# An antibody interface with an MmcQ/YjbR family protein

The target is an MmcQ/YjbR family DNA-binding protein from Opitutaceae. The site centers on its N-terminal tail and first helix, where arginines sit among nonpolar side chains.

Target sequence: MAATLTLVRRLALALPEVTERLCHGTPTFYVRKKLMLRMWEDGETLVCKLPMELRDTLIDEAPDVFSTTDHYRDYPTVLINLNAVSPSVLATRITAAWREVAPAKLVAQHPTLST

Starting antibody Fv: VH: QVQLQQSGPGLVKPSGTLSLTCAVSGASGSLVLEESWVRQSPGRGLEWIGGIRFYGKREYSPSLKSRVTMSVDQPKNQFSLHLTSVTAADTAVYYCARVDLDGEYWGQGTLVTVSS VL: DIQLTQSPSSLSVSVGDRVTITCRASQASVSVDAWYQQKPGKAPKLLLYAADKLQSGVPSRFSGSGSGTDFTLTISSLQPEDFATYYCQHYSLVTFFGGGTKVEIK

Predicted complex (target, then binder):
Amino acid sequence: MAATLTLVRRLALALPEVTERLCHGTPTFYVRKKLMLRMWEDGETLVCKLPMELRDTLIDEAPDVFSTTDHYRDYPTVLINLNAVSPSVLATRITAAWREVAPAKLVAQHPTLST
Amino acid sequence: QVQLQQSGPGLVKPSGTLSLTCAVSGASGSLVLEESWVRQSPGRGLEWIGGIRFYGKREYSPSLKSRVTMSVDQPKNQFSLHLTSVTAADTAVYYCARVDLDGEYWGQGTLVTVSS
Amino acid sequence: DIQLTQSPSSLSVSVGDRVTITCRASQASVSVDAWYQQKPGKAPKLLLYAADKLQSGVPSRFSGSGSGTDFTLTISSLQPEDFATYYCQHYSLVTFFGGGTKVEIK
């Protein structure tokens, strides 16, 4: 299965209390009221929450998959190129975004997702 | 090669419970995105009944939600459908399906008839 | 309510014909995520995913397109093995299928 918006939906909407809505015309995913993922208008770039300290490591290891811009420099996010990311890496990043953004009590209720 | 083999009775009495099991063999250990059930009434289209998403989240069709449950038997690599309080309107061919990172796979189908 | 409305419900066509099947979403947040082919007595077979991407092993005469609420499956030159029923699908928290389009021999 190729990494597309369809795969993003399958991965994100399976996580506890994740919802999708349009935000300024693009698909955006929330756990409760907090943004965890946002599609760019190009349909090929996914904004994904993560710990700030991990971003540079991901970009250094796979710069064709992970990037950032000056706009996102001070935000705990990475840009994922859906045309380059493997489905398994995408699954890992989306699950980790949920873990990063979800309330600690919700994460504690799902111990198979907390690591 | 991944195969989905269905089992369960093909005849159920009205007001009874429809129970089907899907056994998965040959799976590669890829992340399972969903294991689901879909039905098709004679001469009608496909209807999604529900699925077990990765991490165990159950989602059910709103029209069937009050009567449906699904379960997983991990040691046997099986997942099951239970539909309660059945009527003639539940007569259909029932399919199990699996989506993982490597592909999408369907069972052979089971005709279940609800009749006295 | 989220709905996918397919049209036509059936087609009578000849080998070599260009076939177009439409699927209309009830609202703009609903997309067609897949197209399936089903032959009598068989389980559905995935043809297209992500609206327009061919599944492995699917002939290039199948193509998909869509914008807004209108999505299409096209068979550029119908072959004898293409007589079947075709379904569109939307995937979200719940999954919806269109009502199906039966493509049968004229």
């Amino acid at each position: 299965m190729a990494a597309t918006l369809t795969l993003v939906r399958r991965l994100a909407l399976a996580l506890p209390e994740v919802t999708e809505r349009l935000c300024h015309g693009t698909p955006t995913f929330y756990v409760r009221k907090k943004l965890m993922l946002r599609m760019w208008e190009d349909g090929e770039t996914l904004v994904c929450k993560l710990p700030m300290e991990l971003r540079d490591t991901l970009i250094d290891e796979a710069p064709d998959v992970f990037s950032t811009t000056d706009h996102y420099r001070d935000y705990p996010t990475v840009l994922i190129n859906l045309n380059a990311v493997s489905p398994s890496v995408l699954a890992t990043r989306i699950t980790a975004a949920w873990r990063e953004v979800a309330p600690a009590k919700l994460v504690a209720q799902h111990p198979t997702l907390s690591t | 090669q991944v195969q989905l083999q269905q089992s369960g009775p093909g005849l159920v009495k009205p007001s009874g419970t429809l129970s089907l099991t899907c056994a998965v063999s040959g799976a590669s250990g890829s992340l399972v995105l969903e294991e689901s059930w879909v039905r098709q009434s004679p001469g009608r289209g496909l209807e999604w009944i529900g699925g077990i998403r990765f991490y165990g989240k159950r989602e059910y069709s709103p029209s069937l939600k009050s009567r449906v449950t699904m379960s997983v038997d991990q040691p046997k690599n099986q997942f099951s459908l239970h539909l309660t309080s059945v009527t003639a309107a539940d007569t259909a061919v029932y399919y199990c399906a699996r989506v993982d990172l490597d592909g999408e796979y369907w069972g052979q189908g089971t005709l279940v008839t609800v009749s006295s | 309510d989220i709905q996918l409305t397919q049209s036509p419900s059936s087609l009578s066509v000849s080998v070599g014909d260009r076939v177009t099947i439409t699927c209309r979403a009830s609202q703009a947040s609903v997309s067609v995520d897949a197209w399936y082919q089903q032959k009598p007595g068989k389980a559905p077979k995935l043809l297209l995913y992500a609206a327009d991407k061919l599944q492995s092993g699917v002939p290039s005469r199948f193509s998909g397109s869509g914008s807004g609420t209108d999505f299409t499956l096209t068979i550029s030159s119908l072959q004898p093995e293409d007589f079947a029923t075709y379904y569109c699908q939307h995937y979200s928290l719940v999954t919806f299928f269109g009502g199906g389009t039966k493509v049968e021999i004229k």

Every structure and every change in binding described here comes from a model's prediction rather than a laboratory measurement. Binder residues are labelled VH or VL and numbered sequentially along each chain. Each candidate is built from, and compared with, the best design so far, called the baseline.

## CDR-H2 and the light-chain loops

What happens with VH K57I, in CDR-H2?

Result: The calculation disfavors it, and the baseline stands. Lysine hydrogen-bonds to the backbone of target L13 and rests against A14. Isoleucine has no side-chain donor and only grazes target A14 and P16. Losing the bond with little packing in return probably explains the setback.

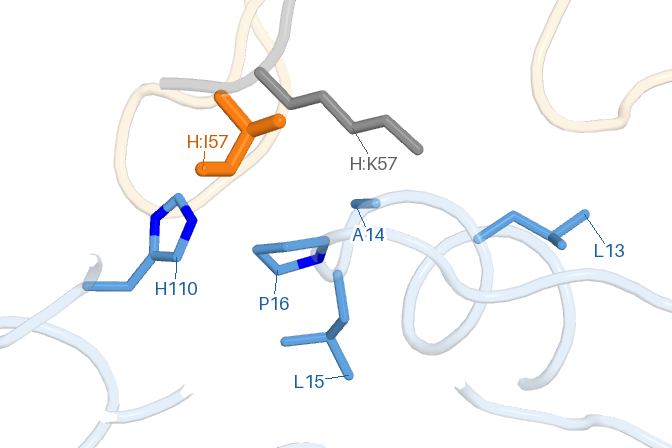
VH K57I near target L13, A14 and P16, with the old side chain gray, the new one orange and target residues blue. In every panel, a dashed line is a polar contact in that particular model; only those that persist from model to model count as bonds in the text.

How does VH F54M fare together with VL Y49W and Y91Q?

Result: This candidate is disfavored and set aside. Methionine keeps phenylalanine's contacts with target L11 and A14, while the framework tryptophan reaches T4 as well as A2. In CDR-L3, glutamine trades ring packing against target R9 and R10 for a hydrogen bond to R10. That may be a poor exchange, but the replacements cannot be judged separately.

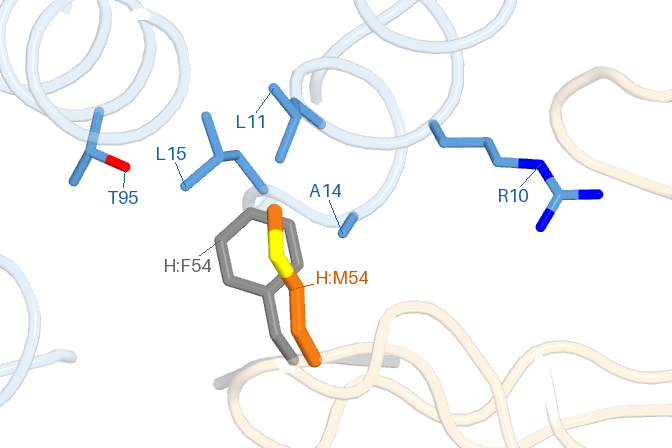
VH F54M beside target L11 and A14.

What follows from VH V99W with VL Y91W and S92Y, in the CDR3 loops?

Result: The calculation is indifferent, so the baseline stays. VH W99 adds target M1 to valine's contact with R10. VL Y92 lies against target L13, which serine only brushes, and hydrogen-bonds to E20. However, VL W91 keeps target R10 but not R9, and VL S31 loses its bond to R9. Gains and losses may cancel.

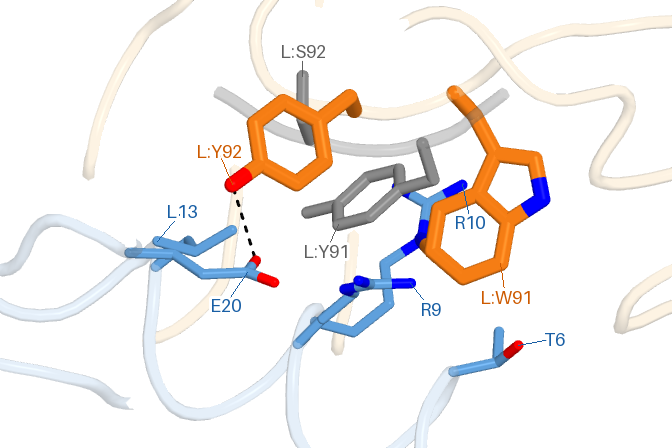
VL Y91W and S92Y with target R9, R10, L13 and E20.

What does VH K57W do?

Result: It is neither favored nor disfavored, and lysine stays. The binder shifts, and tryptophan meets target P16 and H110 instead of L13 and A14. The broad ring may compensate for the lost backbone bond in a way isoleucine cannot.

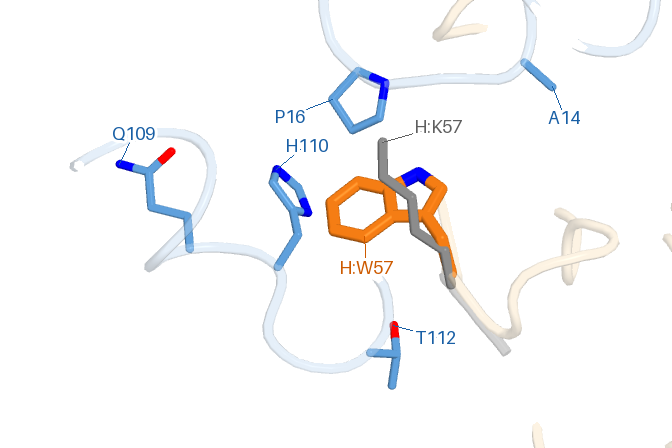
VH K57W near target A14, P16 and H110, with the old binder superimposed on the new pose.

How do VL A50E, Y91V and S92W work together?

Result: They are strongly disfavored by the calculation and discarded. In the baseline, VL A50 in CDR-L2 touches target T4, VL Y91 covers target R9 and R10, and VL S92 skims target L13. The candidate cannot be placed reliably on the target, so there are no new contacts to explain the drop.

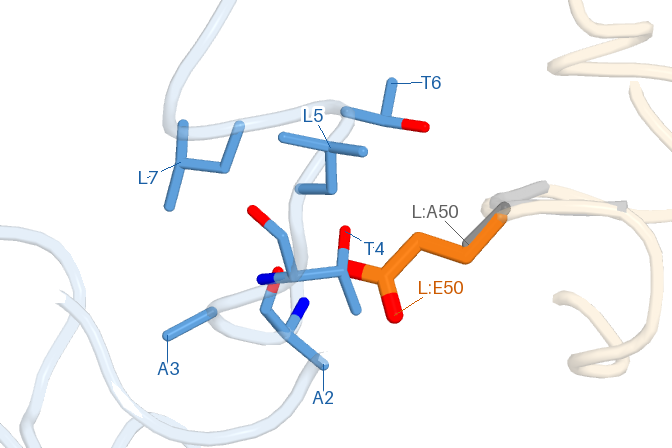
VL A50E near target T4 and T6, with the variant superimposed on the earlier design's pose.

What is the effect of VH F54R, in CDR-H2?

Result: The calculation favors it, and it enters the baseline. Phenylalanine packs against target L11 and A14, whereas arginine only brushes A14, so local contacts do not explain the gain. The benefit may be indirect: VH K57 gains a hydrogen bond to the backbone of target V18, and VH L101 reaches target L7.

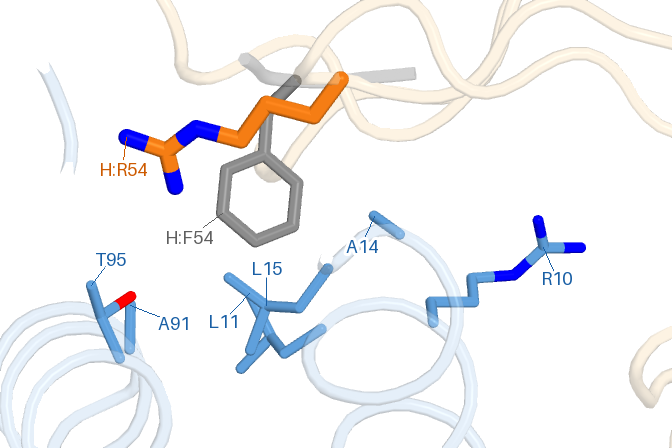
VH F54R among target L11, A14, A91 and T95.

## The heavy chain around target R10

Does VH V99T, in CDR-H3, change the prediction?

Result: The calculation shows no preference, and valine is retained. Both side chains lean on target R10. Their similar branched shapes probably let them fill the same space, despite threonine's hydroxyl.

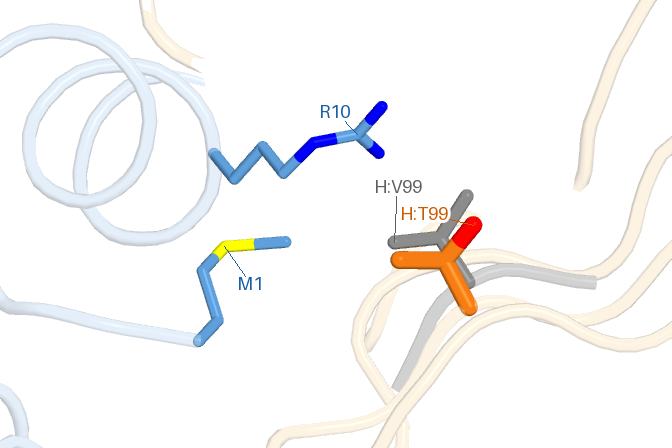
VH V99T beside target M1 and R10.

How is VH L33Y, in CDR-H1, judged?

Result: It comes out about level and is not adopted. Tyrosine keeps leucine's contacts with target R10 and L11 and exchanges M1 for L7, while VH L101 loses target L7. Nonpolar packing seems to be redistributed without a net gain.

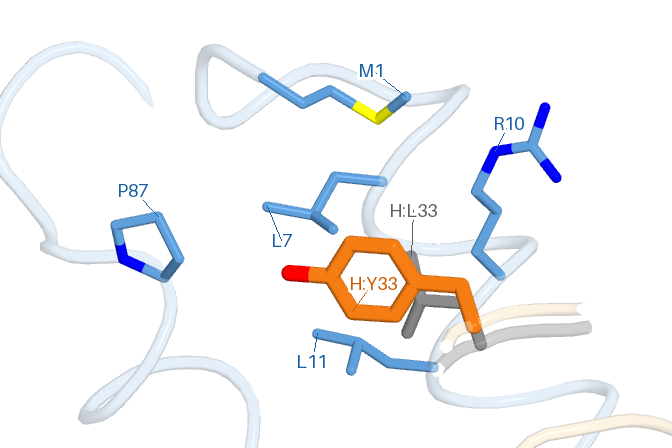
VH L33Y among target M1, L7, R10 and L11.

What comes of combining VH L31F, E34Q and D100R?

Result: The combination is roughly neutral, leaving the baseline unchanged. None of the new side chains holds a steady target contact. VH E34's salt bridge to target R10 disappears, as do the faint contacts of VH L31 with target L11 and A91 and of VH D100 with target M1. VH E104 now pairs with target R10, which may make up for the missing acid.

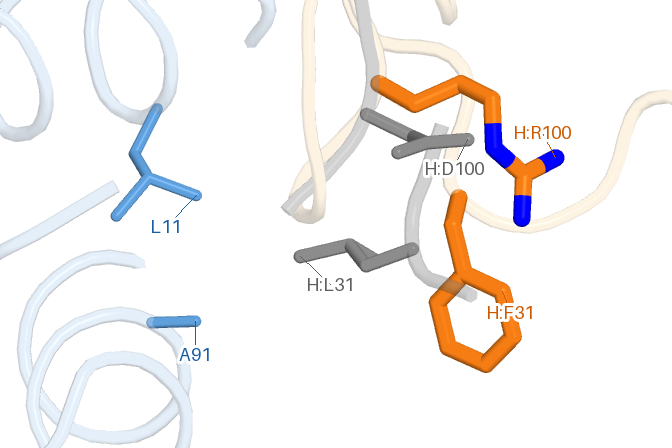
VH L31F and D100R, shown with target L11 and A91.

Where does VH L33N with VL L93Y leave the design?

Result: The calculation strongly disfavors the pair, and neither is kept. Asparagine gives up leucine's packing against target M1, R10 and L11 and merely grazes A14. VL Y93 only skims target L13, where leucine packs against both L13 and T19. The binder shifts, and VH K57 loses its bonds to the target backbone. A small polar residue probably suits VH 33 poorly, though either replacement could be responsible.

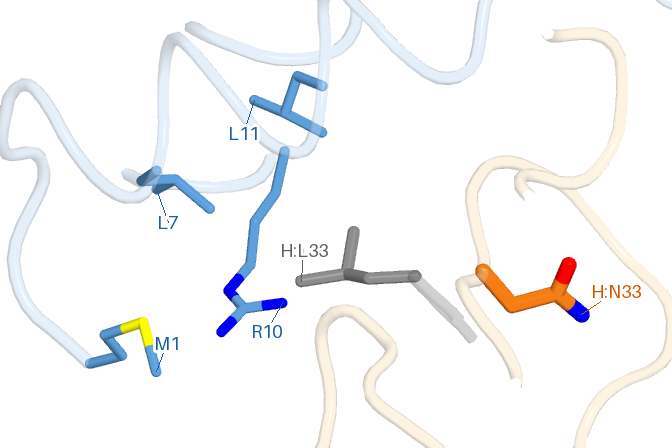
VH L33N with target M1, L7, R10 and L11.

## The patch around target A14

What happens when VH L31I accompanies VH Y55F?

Result: The pair is favored and becomes the baseline. Isoleucine, like leucine, stays at the fringe near target A91. Phenylalanine keeps tyrosine's packing against target L15 and L113, suggesting that these nonpolar partners need no hydroxyl. Elsewhere, VH L33 gains target L7 and VL D33 hydrogen-bonds to target T6. Neither replacement can take sole credit.

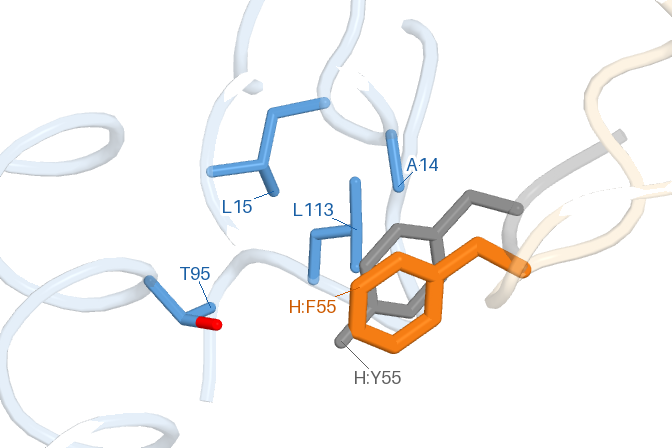
VH Y55F beside target L15, T95 and L113.

How does the calculation treat VH R53L with VL S31D and L93G?

Result: It favors them, and all three are carried forward. VH L53 settles against target A14, which arginine only brushes. In CDR-L1, aspartate turns serine's hydrogen bond with target R9 into a salt bridge. Glycine gives up most of leucine's contact with target L13. Better matching of charge and nonpolar surface plausibly helps, though the individual contributions are unknown.

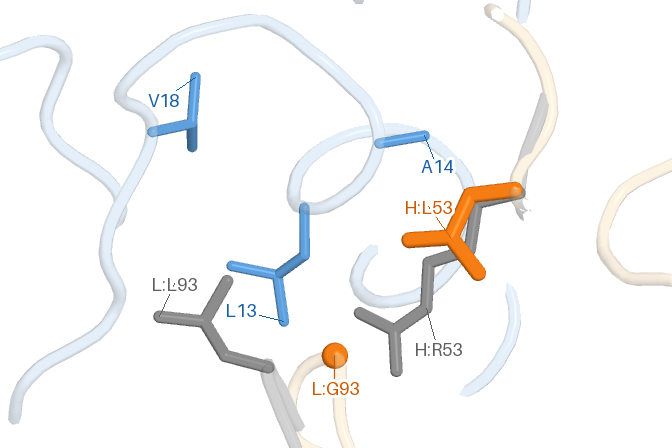
VH R53L and VL L93G near target L13, A14 and V18.

## CDR-L3 and its neighbors

What do VH L33G and R54Y do alongside VL Y91F?

Result: This candidate is strongly disfavored, so the baseline holds. Glycine removes leucine's packing against target M1, L7, R10 and L11, and VH V99 loses target R10. VH Y54 packs against target R10 and L11, replacing arginine's glancing contacts, while VL F91 keeps target R9 and R10 and adds L13. Since both rings make contact, the missing leucine is the likeliest cause, although it is not tested alone.

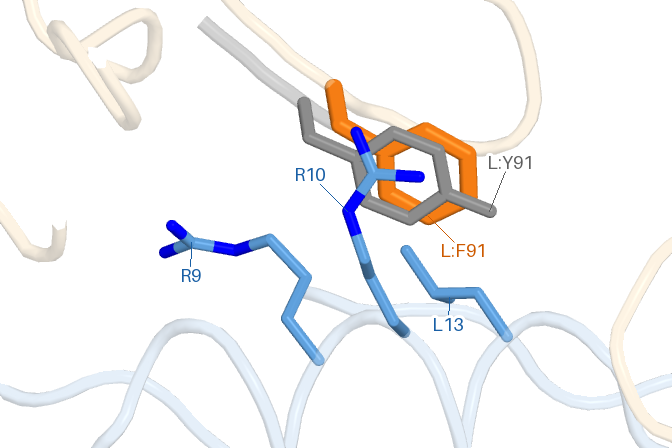
VL Y91F with target R9, R10 and L13.

How does VH V99Q pair with VL Y91Q?

Result: The calculation disfavors the pair, and it is dropped. VH Q99 replaces valine's packing against target R10 with a hydrogen bond and touches M1. VL Q91 keeps target R10 but loses R9. Both candidates carrying VL Y91Q fall behind, hinting that a flat ring suits these arginines better, though each includes other replacements.

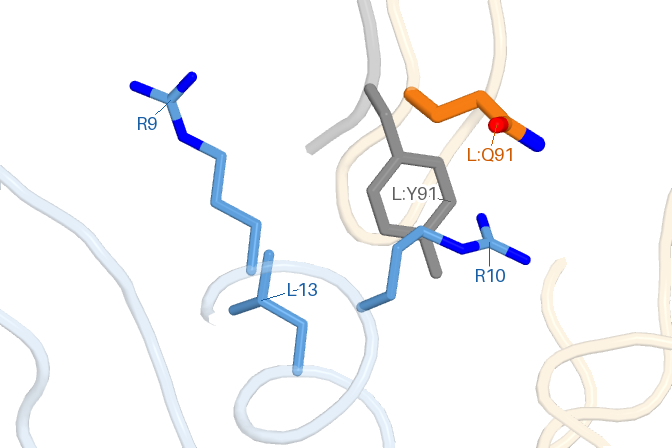
VL Y91Q beside target R9, R10 and L13.

What is the outcome of VL H90A with G93L?

Result: They are disfavored, and the baseline remains. Leucine restores packing against target L13, while alanine loses histidine's slight contact with R9. VL D33 also loses its salt bridge to target R9. Histidine may help organize that region, but its role cannot be separated from the return of leucine.

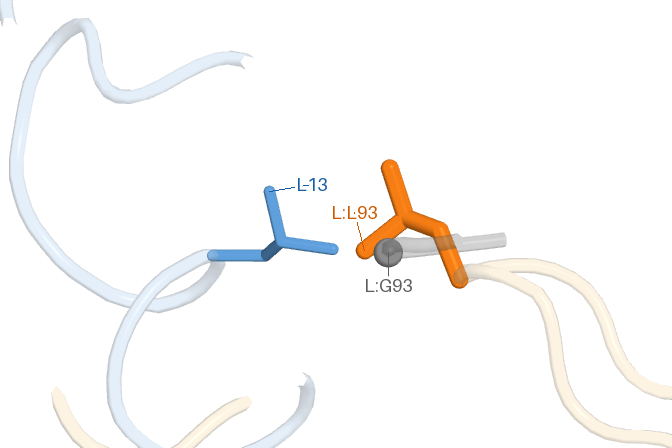
VL G93L next to target L13.

## The whole interface

The best design carries VH L31I, R53L, F54R and Y55F with VL S31D and L93G. The calculation strongly favors it over the start and models its interface with confidence.

Final sequence: VH: QVQLQQSGPGLVKPSGTLSLTCAVSGASGSIVLEESWVRQSPGRGLEWIGGILRFGKREYSPSLKSRVTMSVDQPKNQFSLHLTSVTAADTAVYYCARVDLDGEYWGQGTLVTVSS VL: DIQLTQSPSSLSVSVGDRVTITCRASQASVDVDAWYQQKPGKAPKLLLYAADKLQSGVPSRFSGSGSGTDFTLTISSLQPEDFATYYCQHYSGVTFFGGGTKVEIK

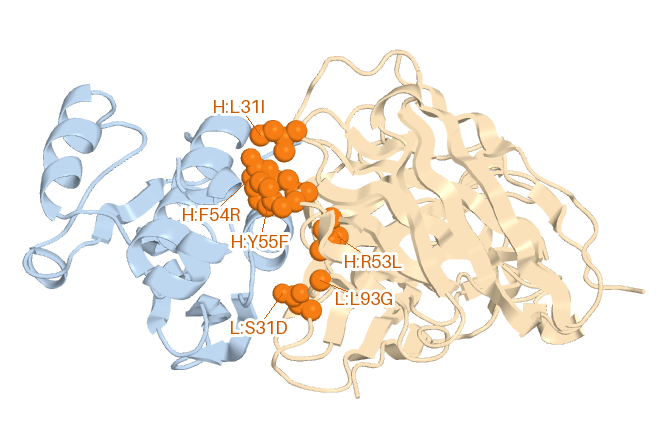
The final complex, with the target pale blue, the binder pale orange and side chains that differ from the start as orange spheres.

The predictions favor meeting the target's arginines with both charge and packing: acids at VL 31 and 33 for target R9, an acid such as VH E34 for target R10, and an aromatic ring at VL 91 across both. VH 99 also packs against target R10 and accepts valine or threonine.

Around these, they favor nonpolar contacts: leucine or tyrosine at VH 33 against the first helix, leucine at VH 53 on target A14, and phenylalanine at VH 55 on target L15 and L113. VH K57 bonds to the backbone of target L13, and VH L101, never varied, makes a backbone bond with target M1. At VH 54, arginine is preferred to phenylalanine despite making less contact.

The predictions argue against isoleucine at VH 57. On the less certain evidence of combined replacements, they also argue against glycine or asparagine at VH 33, glutamine or valine at VL 91, and changes that break the salt bridge between VL D33 and target R9.